Side-chain preferences of an antibody Fv modelled against PTS sugar transporter subunit IIA

The site on PTS sugar transporter subunit IIA from Vibrionaceae posed a problem of mixed chemistry. Its strands and adjoining loop and helix placed nonpolar side chains among acids, bases and amides, so a binder had to cover greasy patches while finding partners for the polar groups it took out of water.

Target sequence: MVIQISGGRVIATMHEVMVKLQENRATLQAQVDDISILAAAKMLVVSGGSINWSISLETDENVQALSDATGIAAKE

Starting antibody Fv: VH: EVQLVQSGAEVKKPGASVKVSCKASGYTFTSSTIHWVRQAPGQGLEWIGGIRSHIGVAIYRRKFQGRVTMTADTSTSTVYMELSSLRSEDTAVYYCARSEQLRLAYWGQGTLVTVSS VL: DVQVTQSPSSLSASVGDRVTITCRSSQSIDIDYLDDLLSWYLHKPGKAPQLLIYEASNRASGVPDRFSGSGSGTDFTLTISSLQPEDFATYYCMQLYDNVYTFGQGTKVEIK

This is the structural model for those sequences.
């Protein structure tokens, strides 16, 4: 599953998530065990790995798409 | 340094099962996905499936669904692939590989499995 | 059900030749992002496969400049600009789609 966001893409499987930010040439990666999906805030939150990070998913559609692709239920 | 070390060669008869191990070192085992890829003689590479090593969640290529089981033992940093109901066409070199950012960046040395009567 | 087709299946070439290998994915939707999920591998008998190119066009660490990847949509190309003796091997593209990793059938590059 590939999810378009402002300035980049979220690429998700049942095992891992990768965020590519085109302008900065930045790549963020996480295992799905370490992610949380916040429905009200529309945020992908990563904790429990080597580094904590978060990024806006922007829309309810993207929240649902990420939840479906990873099998991780959105909360809040 | 990431290393994947596989168990040794196996010879099996048709109908048996084989279990190949892949021991990981040089990275945090619980933060990775390990994949299995095989190559039969005269054939190309064929992806079998992948497992999240921390929680043991696996996805298999449809062709292998029902004959393959992948498991992980976090205490020994080892992933196992078991293939049952072996046939002669399952003769192949079996590789484990670690994905990094959705590509197969690190590979084990391979394990030859021979199925013959 | 993604099919991945390479062309040619084999070729003969001399040291110094330019070699071009193509890869096509059968996927018809979400094709604008297939390049993010396309990689190339080199495989020699008795050795483990080696990642050459990721995300269609980025060289993996330690891969010589003579290897380059290009393409978009469903069509991708690996180019070896000047073939070296160590480059005689089988090359595979791999497409990730819908949790499934699919290799092309391979392209064997042989010495002429």

Residues were numbered sequentially along each chain, not by an antibody convention. All structures and outcomes came from computation, and none was measured experimentally. Each mutant carried one swap and was compared with the best design so far.

For light-chain L37I, the predicted change in binding was a decrease. Leu37, in CDR-L1, had rested against target Ile11, whereas the mutant could not be placed reliably on the target. Isoleucine is similarly nonpolar but branches nearer the backbone, so shape may have mattered here. Leucine was kept.

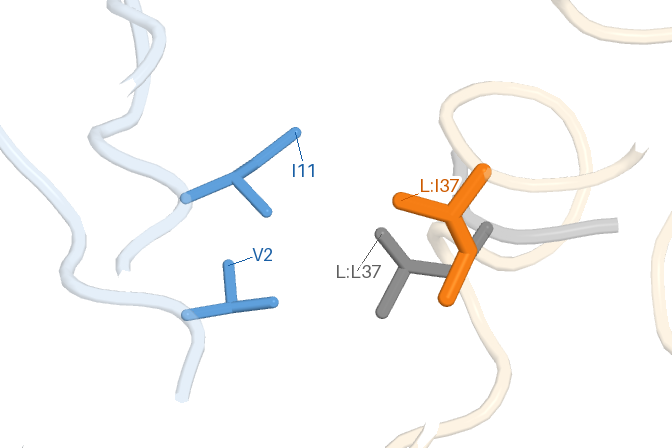
Light-chain L37I is shown near target Val2 and Ile11, with the old side chain gray, the new one orange and target residues blue. Only one of the repeated predictions is pictured each time, with dashes for its possible hydrogen bonds; the text follows the consensus of the predictions, so the two can differ.

Following light-chain N99R, the Fv was predicted to bind more weakly. Asn99, in CDR-L3, had touched target Thr13 and Met14 and hydrogen-bonded to the Met14 backbone. The mutant's binding geometry was uncertain, but a long, charged arginine plausibly could not replace a short amide so close to the target loop. The swap was dropped.

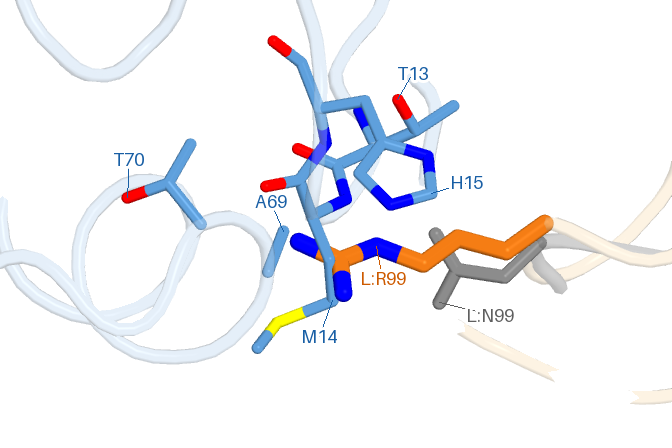
Light-chain N99R is overlaid on the earlier design's pose, near target Thr13, Met14, His15, Ala69 and Thr70.

When heavy-chain Q101E was introduced, the computed verdict was essentially no change in binding. Both residues at this CDR-H3 position lay against target Met18 and Gln29, and glutamate added a backbone hydrogen bond to target Glu16. Their similar shapes probably mattered more than their difference in charge. Glutamine stayed.

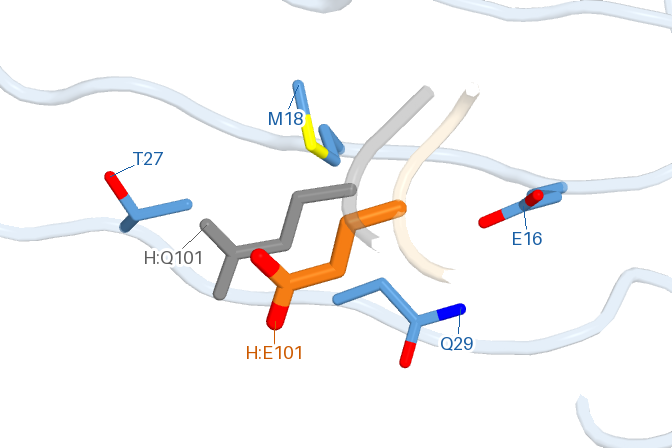
Heavy-chain Q101E is shown with target Glu16, Met18, Thr27 and Gln29.

All told, the heavy-chain V57A mutant was expected to bind about as well as the best design so far. Val57, in CDR-H2, had only grazed target His15, and alanine made no lasting contact, so there was apparently little to lose. Heavy-chain Leu102 gained a backbone hydrogen bond to target Glu16, but the swap was not carried forward.

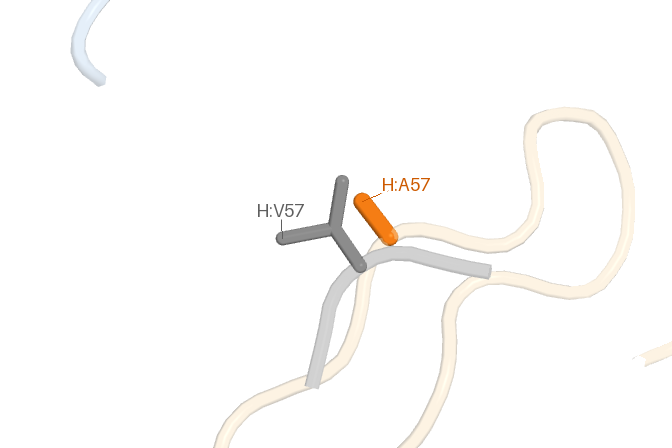
Heavy-chain V57A is shown with no target residue near enough to be drawn.

In the model, heavy-chain Q101Y appeared to leave the Fv better at binding. Tyrosine preserved the contacts with target Met18 and Gln29, reached target Thr27 and formed a backbone hydrogen bond to target Glu16. Glutamate had made that bond without benefit, so the broader coverage of the strand surface by the flat ring was the likelier cause. This mutant became the best design so far.

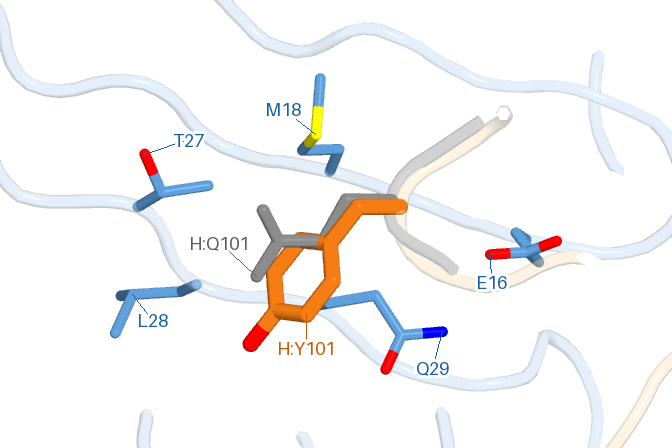
Heavy-chain Q101Y is shown with target Glu16, Met18, Thr27, Leu28 and Gln29.

For heavy-chain T33S, the predicted change in binding was negligible. Thr33, in CDR-H1, had leaned on target His15 and hydrogen-bonded to target Gln31. Serine, smaller by a methyl group, held the His15 contact but lost the bond, while light-chain Tyr33 gained packing against target Gln4. These changes may have offset each other. Threonine was retained.

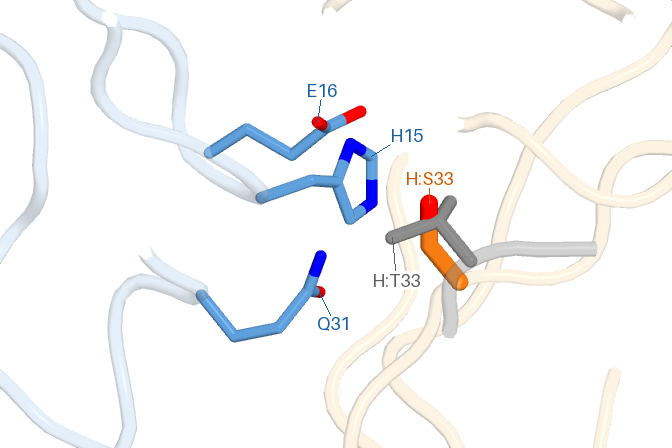
Heavy-chain T33S is shown with target His15, Glu16 and Gln31.

Following light-chain L96Y, modelled binding was far weaker. Leu96, in CDR-L3, had made only glancing contact with target Thr13, and the mutant gave no dependable complex. Losing so slight a contact could not explain the result, although the bulky ring may have crowded neighboring binder loops. Leucine remained.

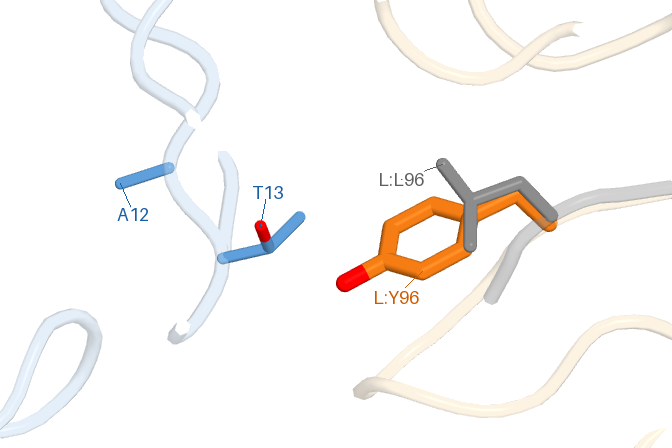
Light-chain L96Y is shown with target Ala12 and Thr13.

With light-chain E55R introduced, the computed verdict was a severe impairment of binding. Glu55, in CDR-L2, had formed a salt bridge with target Lys20. No trustworthy arrangement emerged for the mutant, but reversing the charge presumably turned an attraction into a repulsion. The swap was discarded.

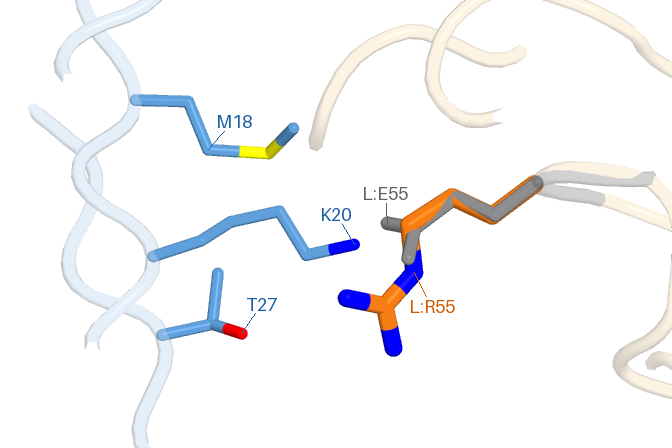
Light-chain E55R is overlaid on the earlier design's pose, near target Met18, Lys20 and Thr27.

Overall, the heavy-chain H54K mutant was predicted to bind more strongly. In the best design so far, His54 of CDR-H2 only brushed target Asp33, whereas lysine settled against it. A flexible, positively charged side chain probably suited the acidic patch of target Asp33 and Asp34, although the lysine showed no salt bridge. H54K was carried forward alongside Q101Y.

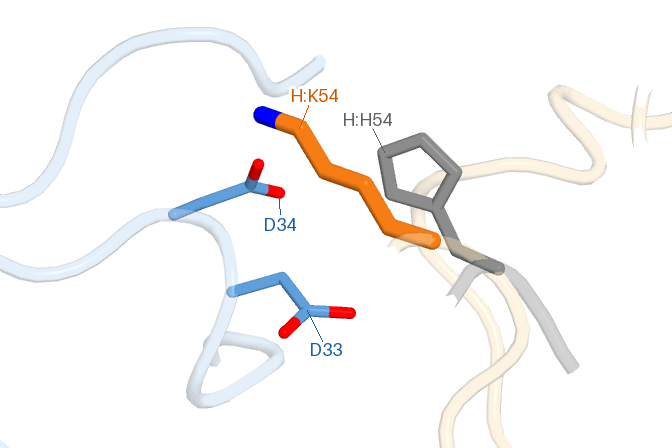
Heavy-chain H54K is shown with target Asp33 and Asp34.

As modelled, heavy-chain T33Q appeared to leave the Fv worse at binding. Glutamine kept threonine's contact with target His15 and its hydrogen bond to target Gln31, and it added a bond to target Glu16. The contacts therefore did not explain the decline. Fitting a longer polar side chain may have cost more than the new bond returned, and threonine stayed.

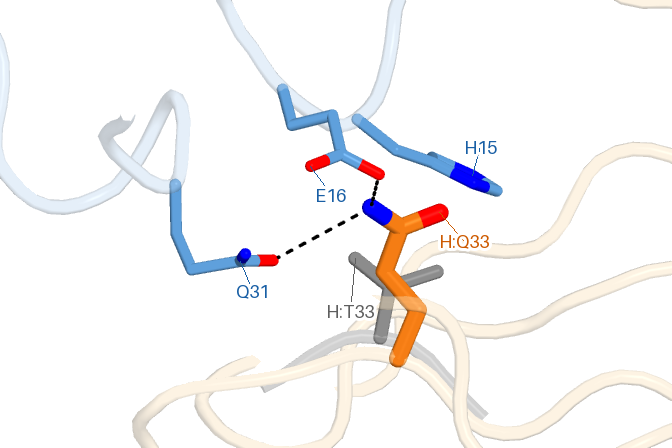
Heavy-chain T33Q is shown with target His15, Glu16 and Gln31.

For heavy-chain Y101E, the computed effect on binding was a decrease. Glutamate maintained the backbone hydrogen bond to target Glu16 and the packing against target Met18 and Gln29, but it no longer reached target Thr27. This supported the inference that tyrosine's advantage lay in its wider coverage. Tyrosine was kept.

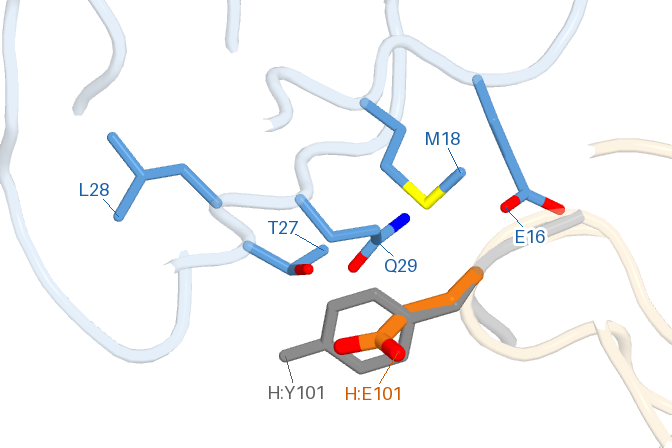
Heavy-chain Y101E is shown with target Glu16, Met18, Thr27, Leu28 and Gln29.

Following heavy-chain G50N, the Fv was predicted to bind far more strongly. Gly50, in CDR-H2, had made a backbone hydrogen bond to target His15, which the new asparagine scarcely touched. However, light-chain Tyr101 now packed against that histidine and hydrogen-bonded to it, while heavy-chain Ile59 lost contact with it. The benefit thus seemed indirect, perhaps arising because the added side chain reshaped how the two chains held the histidine ring. G50N joined the best design so far.

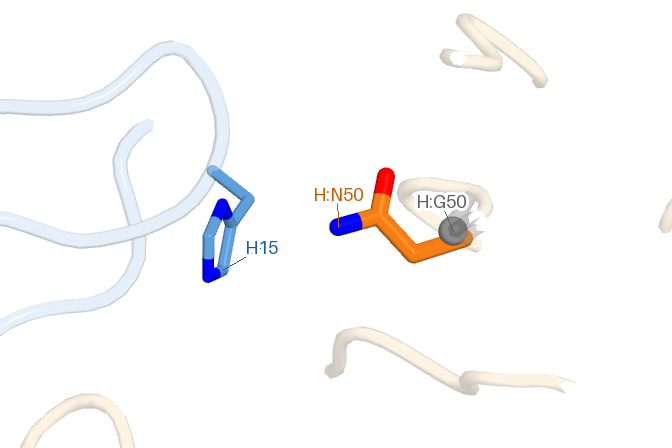
Heavy-chain G50N is shown with target His15.

When heavy-chain K54G was introduced, the modelled verdict was impaired binding. Without a side chain, the position retained only a trace of lysine's contact with target Asp33. Other contacts shifted too: heavy-chain Asn50 and Val57 gained hydrogen bonds to target His15, while heavy-chain Ser31 and Leu102 lost theirs to target Asp34 and Glu16, respectively. The result was consistent with a preference for length and positive charge beside the acidic patch, and lysine remained.

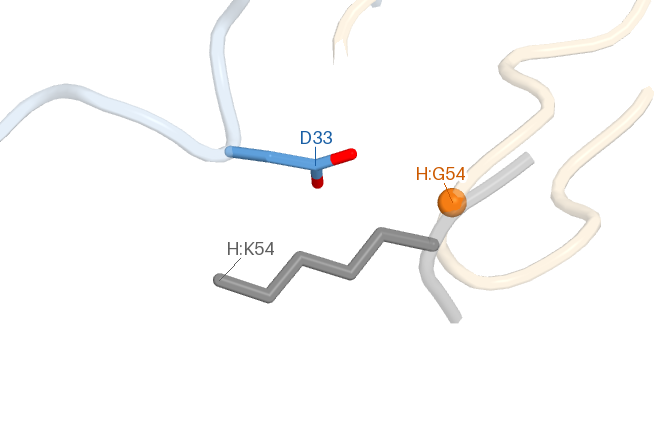
Heavy-chain K54G is shown with target Asp33.

All told, the heavy-chain Y101W mutant was expected to bind far more weakly. Tryptophan hydrogen-bonded to target Gln29 and lay against it and Ala30, but gave up tyrosine's contacts with target Glu16, Met18 and Thr27. Among other shifts, heavy-chain Thr33 lost its hydrogen bonds to target Gln31. The larger ring apparently could not occupy tyrosine's place, suggesting that aromatic character alone was insufficient. The swap was rejected.

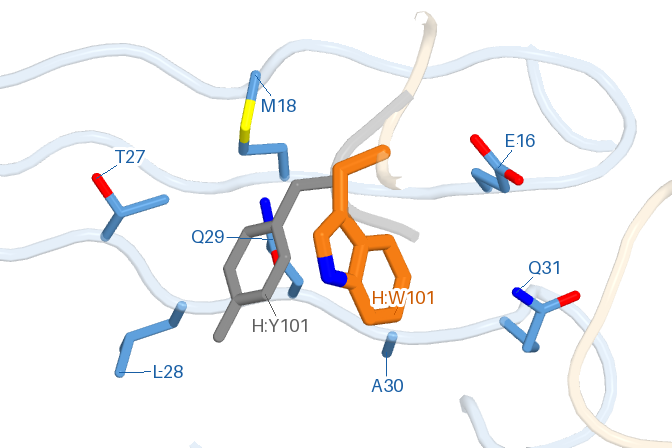
Heavy-chain Y101W is shown with target Glu16, Met18 and Thr27 through Gln31.

In the model, heavy-chain R52V appeared to leave the Fv much worse at binding. Arg52, in CDR-H2, had formed a salt bridge with target Asp33, hydrogen-bonded to the backbone of target Met14 and packed along target His15, Val32 and Asp33. Valine kept only the His15 contact, and light-chain Tyr101 lost its hydrogen bond to that residue. New contacts from heavy-chain Asn50 and Ile55 evidently could not replace arginine's reach and charge. Arginine was retained.

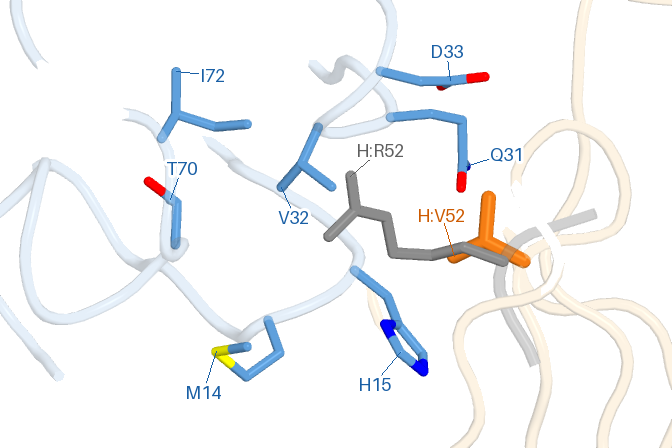
Heavy-chain R52V is shown with target residues including Met14, His15, Val32 and Asp33.

For heavy-chain T33S, now made in a design carrying H54K and G50N, the predicted change in binding was a large decrease. Thr33 had by this stage added a backbone hydrogen bond to its hold on target Gln31, but serine only skimmed target Gln31 and His15. The bond between light-chain Tyr101 and target His15 was among the other losses, despite gains such as a salt bridge from heavy-chain Lys54 to target Asp34. The same swap had been neutral earlier, so the rearranged interface may have come to depend on threonine's methyl group for its fit. Threonine was again kept.

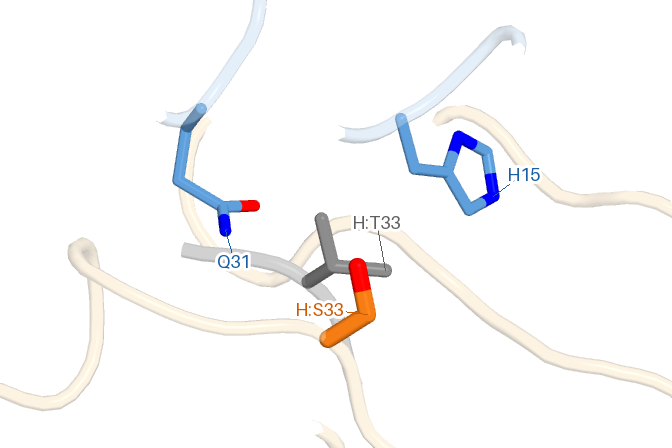
Heavy-chain T33S is shown with target His15 and Gln31.

Following light-chain D36M, the Fv was predicted to bind about as strongly as before. Asp36, in CDR-L1, had formed salt bridges with target Arg9 and Lys20 and touched target Ile11. Methionine gave up the bridges and lay against Arg9 and Ile11. Nonpolar contact may have compensated, since salt bridges can yield little once the cost of shedding water is paid. The swap was not adopted.

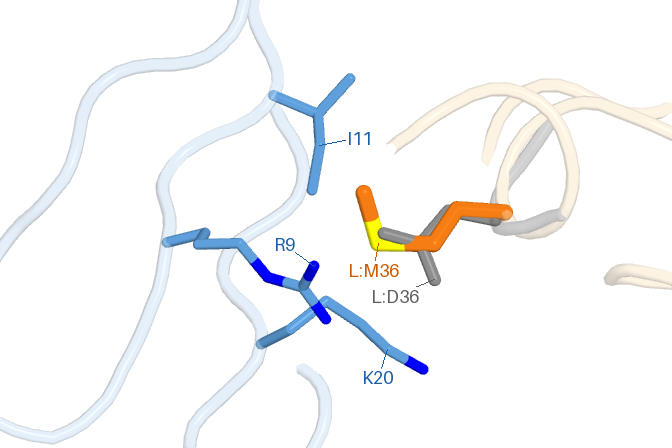
Light-chain D36M is shown with target Arg9, Ile11 and Lys20.

The best design overall combined heavy-chain G50N, H54K and Q101Y with the unchanged light chain. It was predicted to bind far better than the starting Fv, and its interface was modelled with confidence.

Final sequence: VH: EVQLVQSGAEVKKPGASVKVSCKASGYTFTSSTIHWVRQAPGQGLEWIGNIRSKIGVAIYRRKFQGRVTMTADTSTSTVYMELSSLRSEDTAVYYCARSEYLRLAYWGQGTLVTVSS VL: DVQVTQSPSSLSASVGDRVTITCRSSQSIDIDYLDDLLSWYLHKPGKAPQLLIYEASNRASGVPDRFSGSGSGTDFTLTISSLQPEDFATYYCMQLYDNVYTFGQGTKVEIK

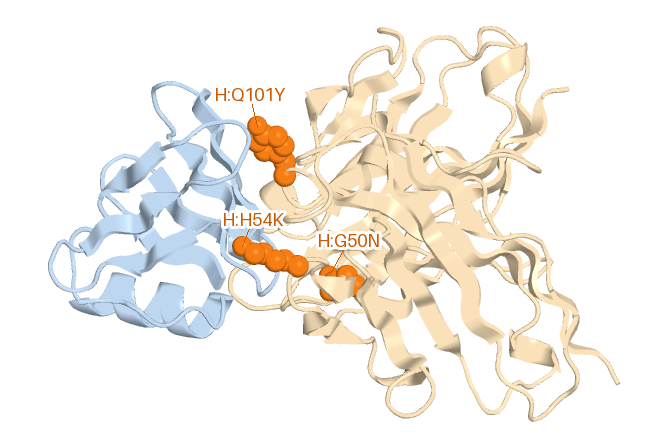
The whole final complex is shown with the target pale blue, the binder pale orange and the side chains that differ from the start as orange spheres.

Taken together, the predictions favored a binder that enclosed target His15 and met the nearby acidic patch with long, basic side chains. In the heavy chain, this meant Arg52 spanning from the target loop to target Asp33, Lys54 beside that same acid, and a compact Thr33 bonded to target Gln31. Heavy-chain Asn50 was strongly preferred to glycine, apparently because it helped light-chain Tyr101 engage the histidine. Over the target strands, heavy-chain Tyr101 gave the best coverage of target Met18, Thr27 and Gln29. In the light chain, the predictions favored acidic Glu55 opposite target Lys20, nonpolar Leu37 on target Ile11 and the short amide of Asn99 at the backbone of target Met14.

Heavy-chain position 57 tolerated alanine, and light-chain position 36 tolerated methionine. The predictions argued against larger residues at heavy-chain 33 and light-chain 96 and 99, tryptophan at heavy-chain 101, altered branching at light-chain 37 and a positive charge facing target Lys20. They also disfavored shortening heavy-chain Arg52 or Lys54, or trimming heavy-chain Thr33 once its surroundings had changed.